# Substitutions in a nanobody against a Devosia 2'-5' RNA ligase family protein

The target was a 2'-5' RNA ligase family protein from Devosia sp.

Target sequence: MRYDPRQLCMFDAPSGQPMPSREKARRRPNKFFFAIRPPAGEATAISRLAATVASQHDGAPLNADNLHVSLNGVGAYATVPPDIVDRAITAAAAVDFAPFEVVVDRFLTWDNGPKRATVLRCSAGEAELKALYSVICTALMQSGIPAEEAPGTPHMTLFYSIAVLPEQHLTKPFAWRVDRFCMIHSIHGTGRHKLRGEWLLRGTRAVDNDQPSPTRLLF

Starting nanobody (both chains are numbered sequentially): QVQLVESGGGPVEAGGSLRLSCAASGRTSGIAAMAWFRQAPGKEREFLSVLIMLLENPSIADSVKGRFTMSRDPAKITVYLQMNGLKPEDTAVYYCAAVSNPYGRNYRRPEEWDDWGQGTQVTVSS

This is the structural model for those sequences.
């Protein structure tokens, strides 16, 4: 089923959680979530794209260091909860998943409110990201952390603005091998993500559709 | 470090069409965006259009929307400005611009662009 652009977008929050109000975020400023991050070269190039487009639309682009594709949420807290963080770290260490390729090349705005996200999506690797989400979800539940519903579509936020930009493909896609995932500690109001842990994908489990489609979907 | 050469200008009758070209050379792989501006005698440079190199769709200024379009050659760093329905008030020197470092820049402002061509004169007679 195609993405409904009127559906509420929750992808900058931990997976499965609604976006909190500013007041609630101030009360629970410590967010922990799993993500993948682009390699440094791709992060720099994607950050340049975000800055280039955002400057036309009064948008504030995400810094290269904050670019990510969110996976599972852990939670939001008033104080850092060492027992929950330790259990999340244990869960992440148990993940068995093979590396996979992503091609990040679909550019669009989700028109889901007055502050809209302009994002990139994948033409390849989306199924693998969803499968990795499910494996992490199972590992979190086995470590006693409640699983959250999948948010749907994996994406990378470039900036927020009032503009709605037309969907298109990048003229040159970004592509890399996803060989790791991380846990991010985000503190509301600081504008910085702190890397709390990072785990390599070394397993043999993979989604059996990592081959390119034999039929192009673009007209 | 980036050199831009405009071509395709000249005299044209009102209602006519022209297609301007801007060929980029030098360190072109780092170009983030290219734009067209124009400057009529005694006026400031006016933004016309911008193409972000990683995107397909150009942005066109409202003053010329529907008459001007911007495009590019997919094989090389060359951008075009197609001008239709030309009017005497379109008489100006037309400039191509490029930028490599996009941070903190307002692309509608001429002072925010890194590299400029020499310009090509378009003269629209009544």
């Amino acid at each position: 089923m195609r993405y409904d652009p009127r559906q509420l977008c929750m992808f900058d929050a931990p997976s499965g959680q609604p976006m909190p109000s500013r007041e609630k975020a101030r009360r629970r400023p410590n967010k922990f979530f799993f993500a993948i991050r682009p390699p440094a070269g791709e992060a720099t190039a994607i950050s340049r794209l975000a800055a280039t487009v955002a400057s036309q639309h009064d948008g504030a682009p995400l810094n290269a260091d904050n670019l990510h594709v969110s996976l599972n949420g852990v939670g939001a807290y008033a104080t850092v909860p060492p027992d929950i963080v330790d259990r999340a770290i244990t869960a992440a260490a148990a993940v068995d998943f093979a590396p996979f390729e992503v091609v990040v090349d679909r550019f669009l705005t989700w028109d889901n409110g007055p502050k809209r996200a302009t994002v990139l999506r994948c033409s390849a690797g989306e199924a693998e990201l969803k499968a990795l989400y499910s494996v992490i979800c199972t590992a979190l539940m086995q470590s006693g952390i409640p699983a959250e519903e999948a948010p749907g579509t994996p994406h990378m936020t470039l900036f927020y603005s009032i503009a709605v930009l037309p969907e298109q493909h990048l003229t040159k896609p970004f592509a890399w091998r996803v060989d790791r995932f991380c846990m991010i500690h985000s503190i509301h109001g600081t504008g910085r993500h702190k890397l709390r842990g990072e785990w390599l994908l070394r397993g043999t489990r993979a989604v059996d559709n990592d081959q390119p489609s034999p039929t192009r979907l673009l007209f | 470090q980036v050199q831009l050469v405009e071509s395709g200008g000249g005299p044209v009758e009102a209602g006519g069409s022209l297609r301007l070209s801007c060929a980029a050379s030098g360190r072109t792989s780092g170009i983030a965006a290219m734009a067209w501006f124009r400057q009529a005698p005694g006026k400031e440079r006016e933004f016309l259009s911008v193409l972000i190199m990683l995107l397909e769709n150009p942005s066109i200024a409202d003053s010329v929307k529907g008459r001007f379009t911007m495009s590019r050659d997919p094989a090389k760093i060359t951008v075009y400005l197609q001008m239709n329905g030309l009017k005497p008030e379109d008489t100006a020197v037309y400039y191509c611009a490029a930028v490599s470092n996009p941070y903190g820049r307002n692309y509608r402002r001429p002072e925010e662009w890194d590299d400029w061509g020499q310009g090509t004169q378009v003269t629209v007679s009544s």

Every structure and every change in binding described here was predicted by a computational model, and none was measured.

Trial 1. The substitution E56S, in the binder's CDR2, was predicted to be neutral. Glu56 had hydrogen-bonded to the target's Gln168 through its backbone, and Ser56 did the same. A main-chain bond can survive a change of side chain, which probably explains why losing the length and negative charge of glutamate made so little difference. The starting design remained the baseline.

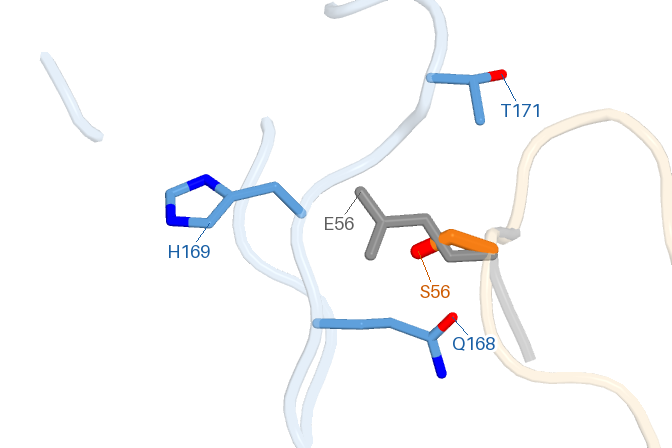
E56S is shown near the target's Gln168, His169 and Thr171, with the old side chain in gray, the new one in orange and target residues in blue. Only one of the repeated predictions is pictured each time, with dashes for its possible hydrogen bonds; the text follows the consensus of the predictions, so the two can differ.

Trial 2. Three CDR2 substitutions, I52D, L54E and E56D, together came out far behind in the prediction. In the baseline, the binder's Ile52 lay against the target's Thr52 and Val53. Its Leu54 rested on the target's Leu49 and Phe174 and shared a main-chain hydrogen bond with Thr171. The variant could not be placed on the target with confidence, so its contacts were unknown. Burying carboxylates against nonpolar groups is costly because they must shed their water, making positions 52 and 54 plausible culprits, although neither change was isolated. The baseline stood.

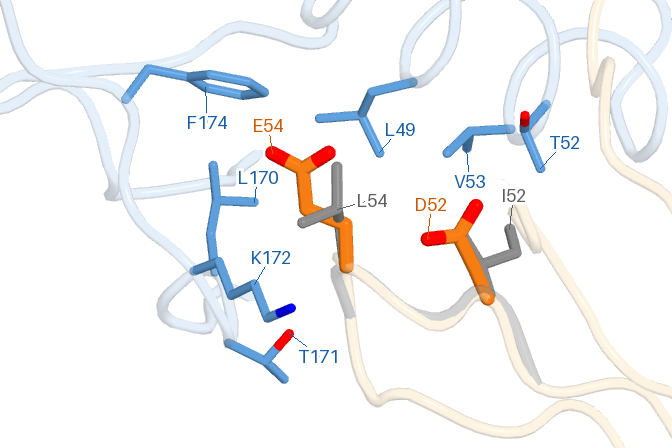
L54E and I52D are shown with the variant laid onto the earlier design's pose, near the target's Leu49, Thr52, Val53, Thr171 and Phe174.

Trial 3. I52V and L55F in CDR2, combined with S100T in CDR3, were computed to be strongly unfavorable. The binder's Leu55 had nestled among the target's Leu49, Phe107 and Gln168, while Ser100 had bonded through its backbone to the target's Arg48. No reliable binding arrangement emerged for the variant. All three changes were chemically modest, but each altered shape: valine shortened the side chain facing the target's Thr52 and Val53, phenylalanine introduced a rigid ring, and threonine added a branch beside the main chain. Their effects could not be separated here, and none was kept.

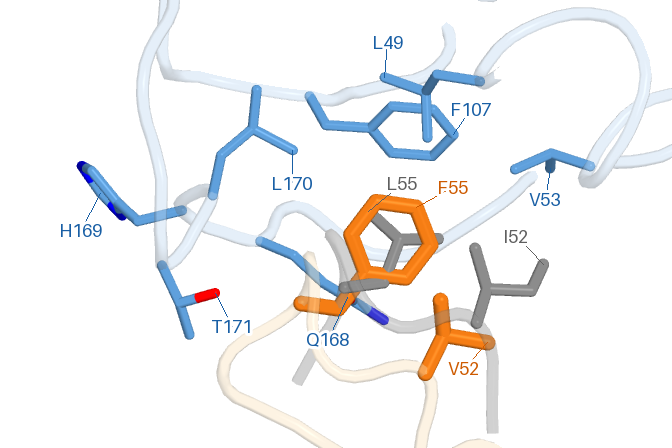
L55F and I52V are shown with target residues including Leu49, Val53, Phe107 and Gln168.

Trial 4. A32R in CDR1, with R105Y and Y107F in CDR3, was predicted to be deleterious. The binder's Ala32 had only grazed the target's Arg48 and Thr52. Its Arg105 had made a backbone hydrogen bond to the target's Ser55, and its Tyr107 had leaned on Thr52 and Gln56 of the same helix. The variant's position on the target was uncertain. A long, positive side chain at 32 might have been crowded or repelled by the target's Arg48, but either CDR3 change could also have contributed. The set was discarded.

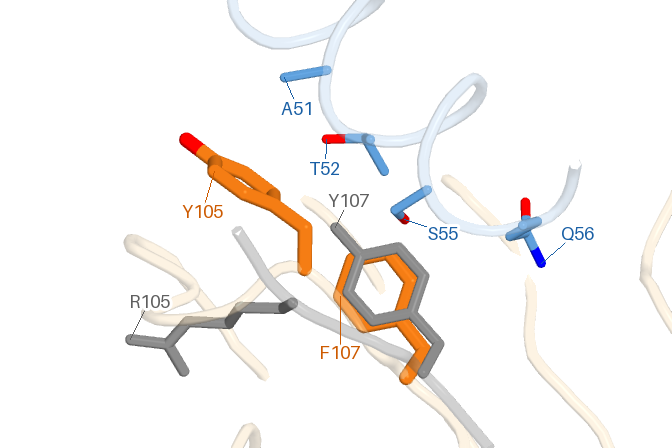
Y107F and R105Y are shown beside the target's Ala51, Thr52, Ser55 and Gln56.

Trial 5. On its own, L55G in CDR2 was predicted to be severely damaging. Glycine removed the whole side chain that had met the target's Leu49, Phe107 and Gln168, and the model no longer settled on a convincing complex. The likely costs were an unfilled, largely hydrophobic space and a more flexible loop. This single change marked the binder's Leu55 as important, and the leucine stayed.

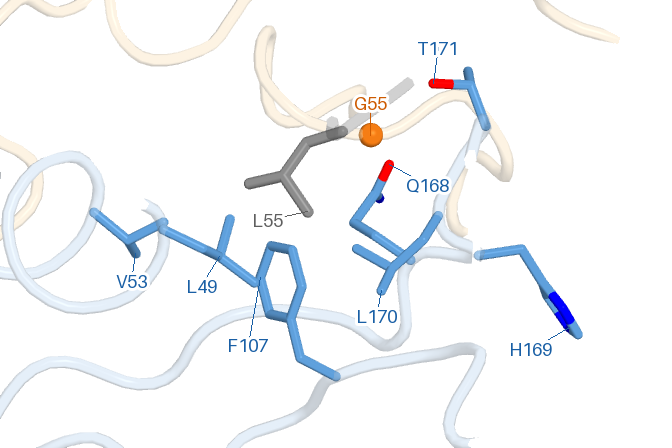
L55G is shown with target residues including Leu49, Val53, Phe107 and Gln168.

Trial 6. The CDR1 substitution A32V came out ahead in the prediction. Where the binder's alanine had just brushed the target's Arg48 and Thr52, valine packed against Thr52. Its two extra methyl groups seem to have closed a small gap without introducing a charge. Threonine is polar, but it carries a methyl group of its own that can suit such a neighbor. The design with Val32 became the baseline.

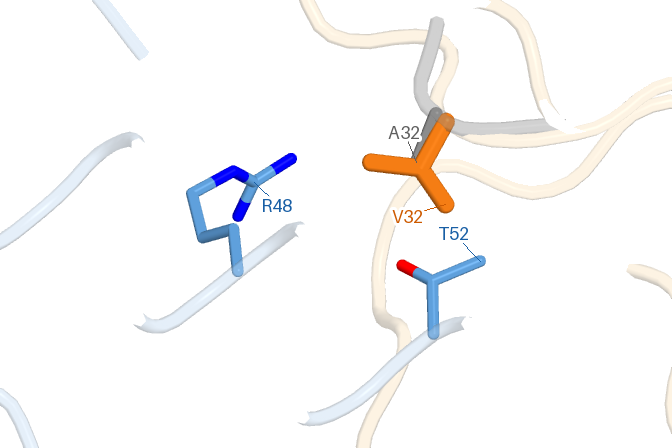
A32V is shown next to the target's Arg48 and Thr52.

Trial 7. L55F, this time alone, was computed to be highly unfavorable. In the new baseline, the binder's Leu55 sat against the target's Phe107 and Gln168, whereas the phenylalanine variant had no dependable placement. Since both removing and enlarging the side chain had fared badly, the site appeared to demand a particular size and shape as well as hydrophobicity. The result also suggested that L55F could have accounted for much of the loss in trial 3. Leu55 was retained.

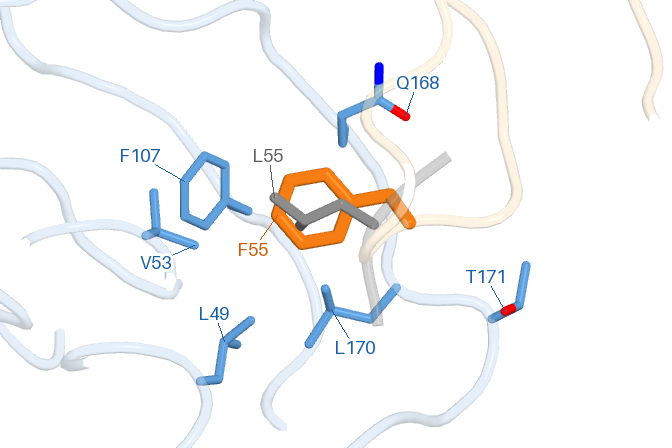
L55F is shown among target residues including Leu49, Val53, Phe107 and Gln168.

Trial 8. The combination of I52Y and E56R in CDR2 with Y107F in CDR3 fell far behind in the prediction. It replaced the binder's isoleucine that covered the target's Thr52 and Val53, reversed the charge of the residue whose backbone held the target's Gln168, and removed a hydroxyl from the ring lying on the target's Thr52 and Gln56. The modelled complex was too uncertain to supply new contacts. Crowding by the bulky Tyr52 was one reasonable explanation, though the trial could not establish it. The baseline did not change.

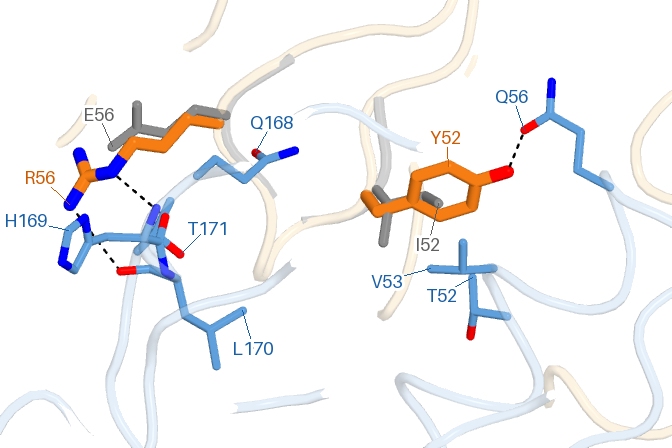
I52Y and E56R are shown with target residues including Thr52, Val53, Gln56 and Gln168.

Trial 9. E56Y in CDR2 was predicted to be tolerated, with no clear gain or loss. The binder's Tyr56 preserved the backbone hydrogen bond to the target's Gln168 and added packing against Thr171, while the neighboring binder residue Asn57 gained a hydrogen bond to Gln168. These extra contacts brought no evident advantage. With glutamate, serine and tyrosine performing alike, position 56 seemed to contribute mainly through its backbone. The baseline kept Glu56.

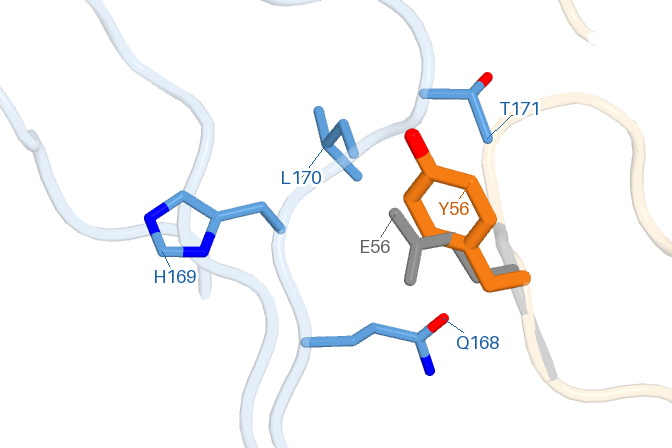
E56Y is shown near the target's Gln168, His169, Leu170 and Thr171.

Trial 10. For L55Y in CDR2, the predicted effect was strongly deleterious. The binder's leucine had again been packed against the target's Phe107 and Gln168, and with tyrosine the model found no trustworthy fit. Adding a hydroxyl evidently did not rescue an aromatic ring at this position. Together with the glycine and phenylalanine results, this pointed to a snug site suited to a medium-sized aliphatic side chain. The substitution was dropped.

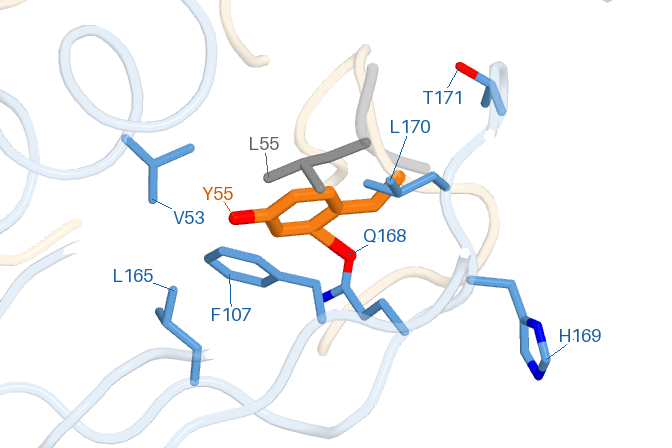
L55Y is shown with target residues including Val53, Phe107, Leu165 and Gln168.

Trial 11. M53L and E56V in CDR2, together with Y107F in CDR3, were predicted to be beneficial. The binder's Leu53 and Val56 maintained their predecessors' backbone hydrogen bonds to the target's Thr171 and Gln168, respectively. The binder's Phe107 lay on the target's Thr52 and Gln56 as tyrosine had, so that packing did not need the hydroxyl. Elsewhere in the binder, Asn57 gained a hydrogen bond to the target's Gln168, Arg72 lost one to Thr171, and Pro102 lost its packing on Arg48. This mixed exchange did not explain the gain, and no single substitution could be credited. All three entered the baseline, even though Y107F had been part of two unfavorable combinations.

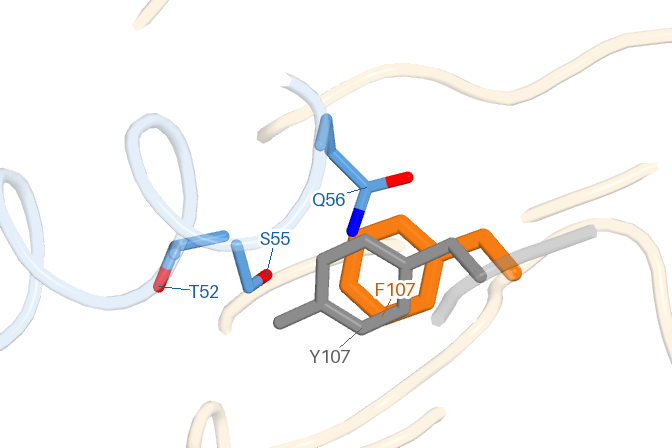
Y107F is shown beside the target's Thr52, Ser55 and Gln56.

Trial 12. The CDR2 substitution L54Y came out about level with the baseline in the prediction. The binder's Leu54 had been touching the target's Leu49 and Lys172, with a main-chain hydrogen bond to Thr171. Tyrosine kept all of these, reached the target's Phe174 and added another backbone bond to Thr171. Unlike its neighbor at 55, position 54 apparently had room for a ring, but filling that room offered no clear benefit. Leu54 remained.

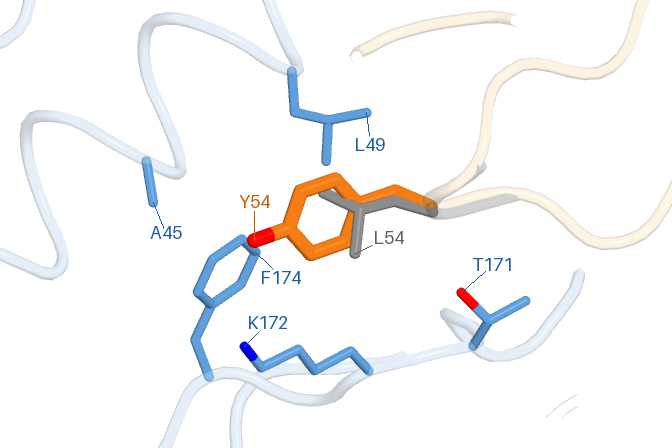
L54Y is shown with the target's Ala45, Leu49, Thr171, Lys172 and Phe174.

Trial 13. L54I, at the same CDR2 position, was computed to be very unfavorable. Isoleucine still touched the target's Leu49, exchanged Lys172 for Leu170 and Phe174, and bonded to Thr171 through its backbone. Farther away, however, the binder's Gly30 lost its backbone hydrogen bond to the target's Arg48, and its Pro102 lost contact with the target's Ala51. Isoleucine branches at the beta carbon, right beside the main chain, whereas leucine and tyrosine do not. That branch may have shifted the binder enough to loosen its hold on the target helix, despite plausible local contacts. The baseline was left as it was.

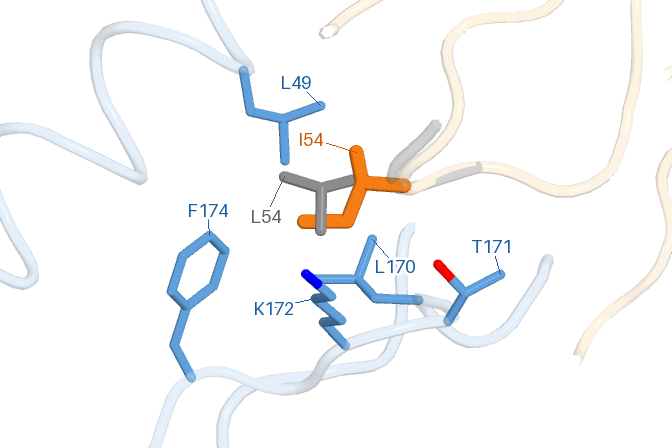
L54I is shown with the target's Leu49, Leu170, Thr171, Lys172 and Phe174.

Trial 14. G104A in CDR3 was predicted to be highly advantageous. The binder's Gly104 had made only glancing contact with the target's Ser55, while Ala104 formed a backbone hydrogen bond to the target's Gln56. The nearby binder residue Pro102 regained its packing on the target's Arg48 and acquired backbone hydrogen bonds to Ser55 and to the main chain of Thr52. None of these contacts involved the added methyl group. Alanine permits fewer backbone conformations than glycine, so it probably favored a loop shape that sat more closely along the helix. This variant became the baseline.

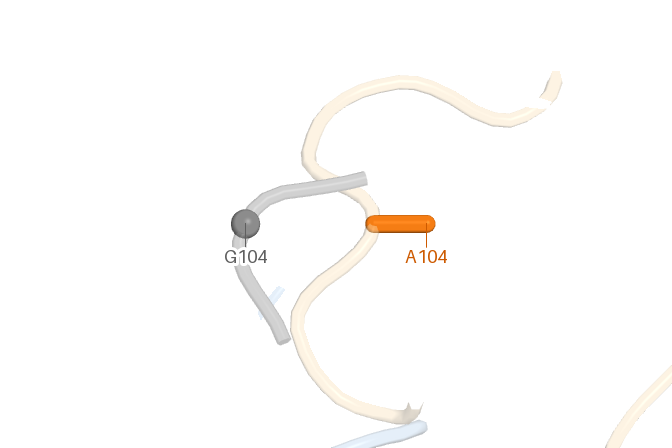
G104A is shown without target residues, as none is close enough to be drawn.

Trial 15. P102Y in CDR3 came out behind by a wide margin in the prediction. The binder's proline had packed against the target's Arg48, Ala51 and Thr52 and made backbone hydrogen bonds to Thr52 and Ser55. Tyrosine managed only a faint touch on Thr52. The binder's Gly30 and Ser100 also lost their backbone bonds to the target's Arg48, and Ala104 lost its bond to Gln56. Proline's compact ring probably both fitted the helix surface and held the loop in shape, so replacing it disturbed contacts well beyond one residue. Pro102 was kept.

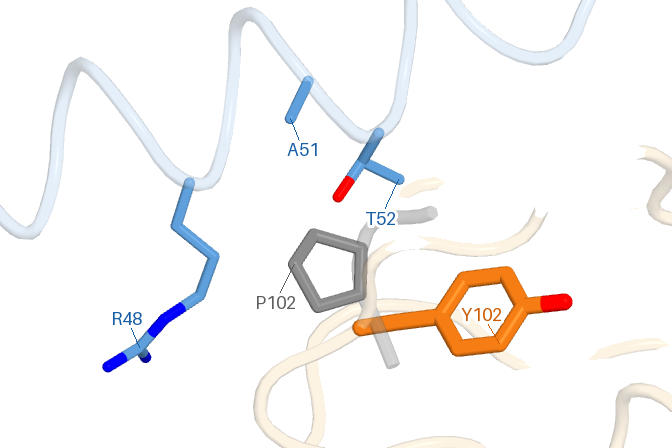
P102Y is shown beside the target's Arg48, Ala51 and Thr52.

The best design overall was the baseline from trial 14, carrying A32V, M53L, E56V, G104A and Y107F. It came out far ahead of the starting nanobody in the prediction, and its interface was modelled with confidence.

Final nanobody: QVQLVESGGGPVEAGGSLRLSCAASGRTSGIVAMAWFRQAPGKEREFLSVLILLLVNPSIADSVKGRFTMSRDPAKITVYLQMNGLKPEDTAVYYCAAVSNPYARNFRRPEEWDDWGQGTQVTVSS

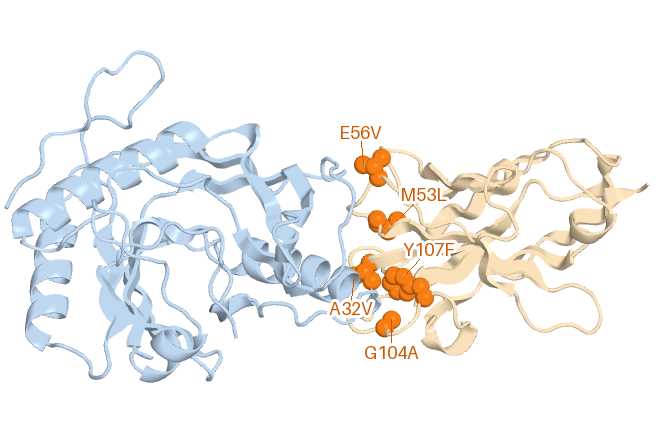
The whole final complex is shown with the target in pale blue, the binder in pale orange and the side chains that differ from the start as orange spheres.

The predictions favored a binder that held two parts of this target: the helix from Arg48 to Gln56, and the loop from Gln168 to Lys172 with the nearby Phe107. Against the helix, they favored compact side chains and a restrained CDR3, with valine at binder position 32, proline at 102 and alanine at 104. An aromatic ring at binder position 107 covered the target's Thr52 and Gln56 without needing a hydroxyl, and the backbones of the binder's Gly30 and Ser100 held the target's Arg48. The binder's Ile52 also packed on this helix, and every combination that replaced it fared poorly, although it was never changed alone.

Against the target's loop, the predictions favored leucine at binder position 55 and either leucine or tyrosine at 54, with the CDR2 backbone bonded to the target's Gln168 and Thr171. Binder position 56 was permissive, accepting glutamate, serine, tyrosine and, in combination, valine. The clearest changes to avoid were glycine or an aromatic ring at 55, beta-branched isoleucine at 54, and tyrosine in place of Pro102. On the weaker evidence of combined substitutions, acidic residues at 52 and 54, tyrosine at 52 and arginine at 32 were also best avoided.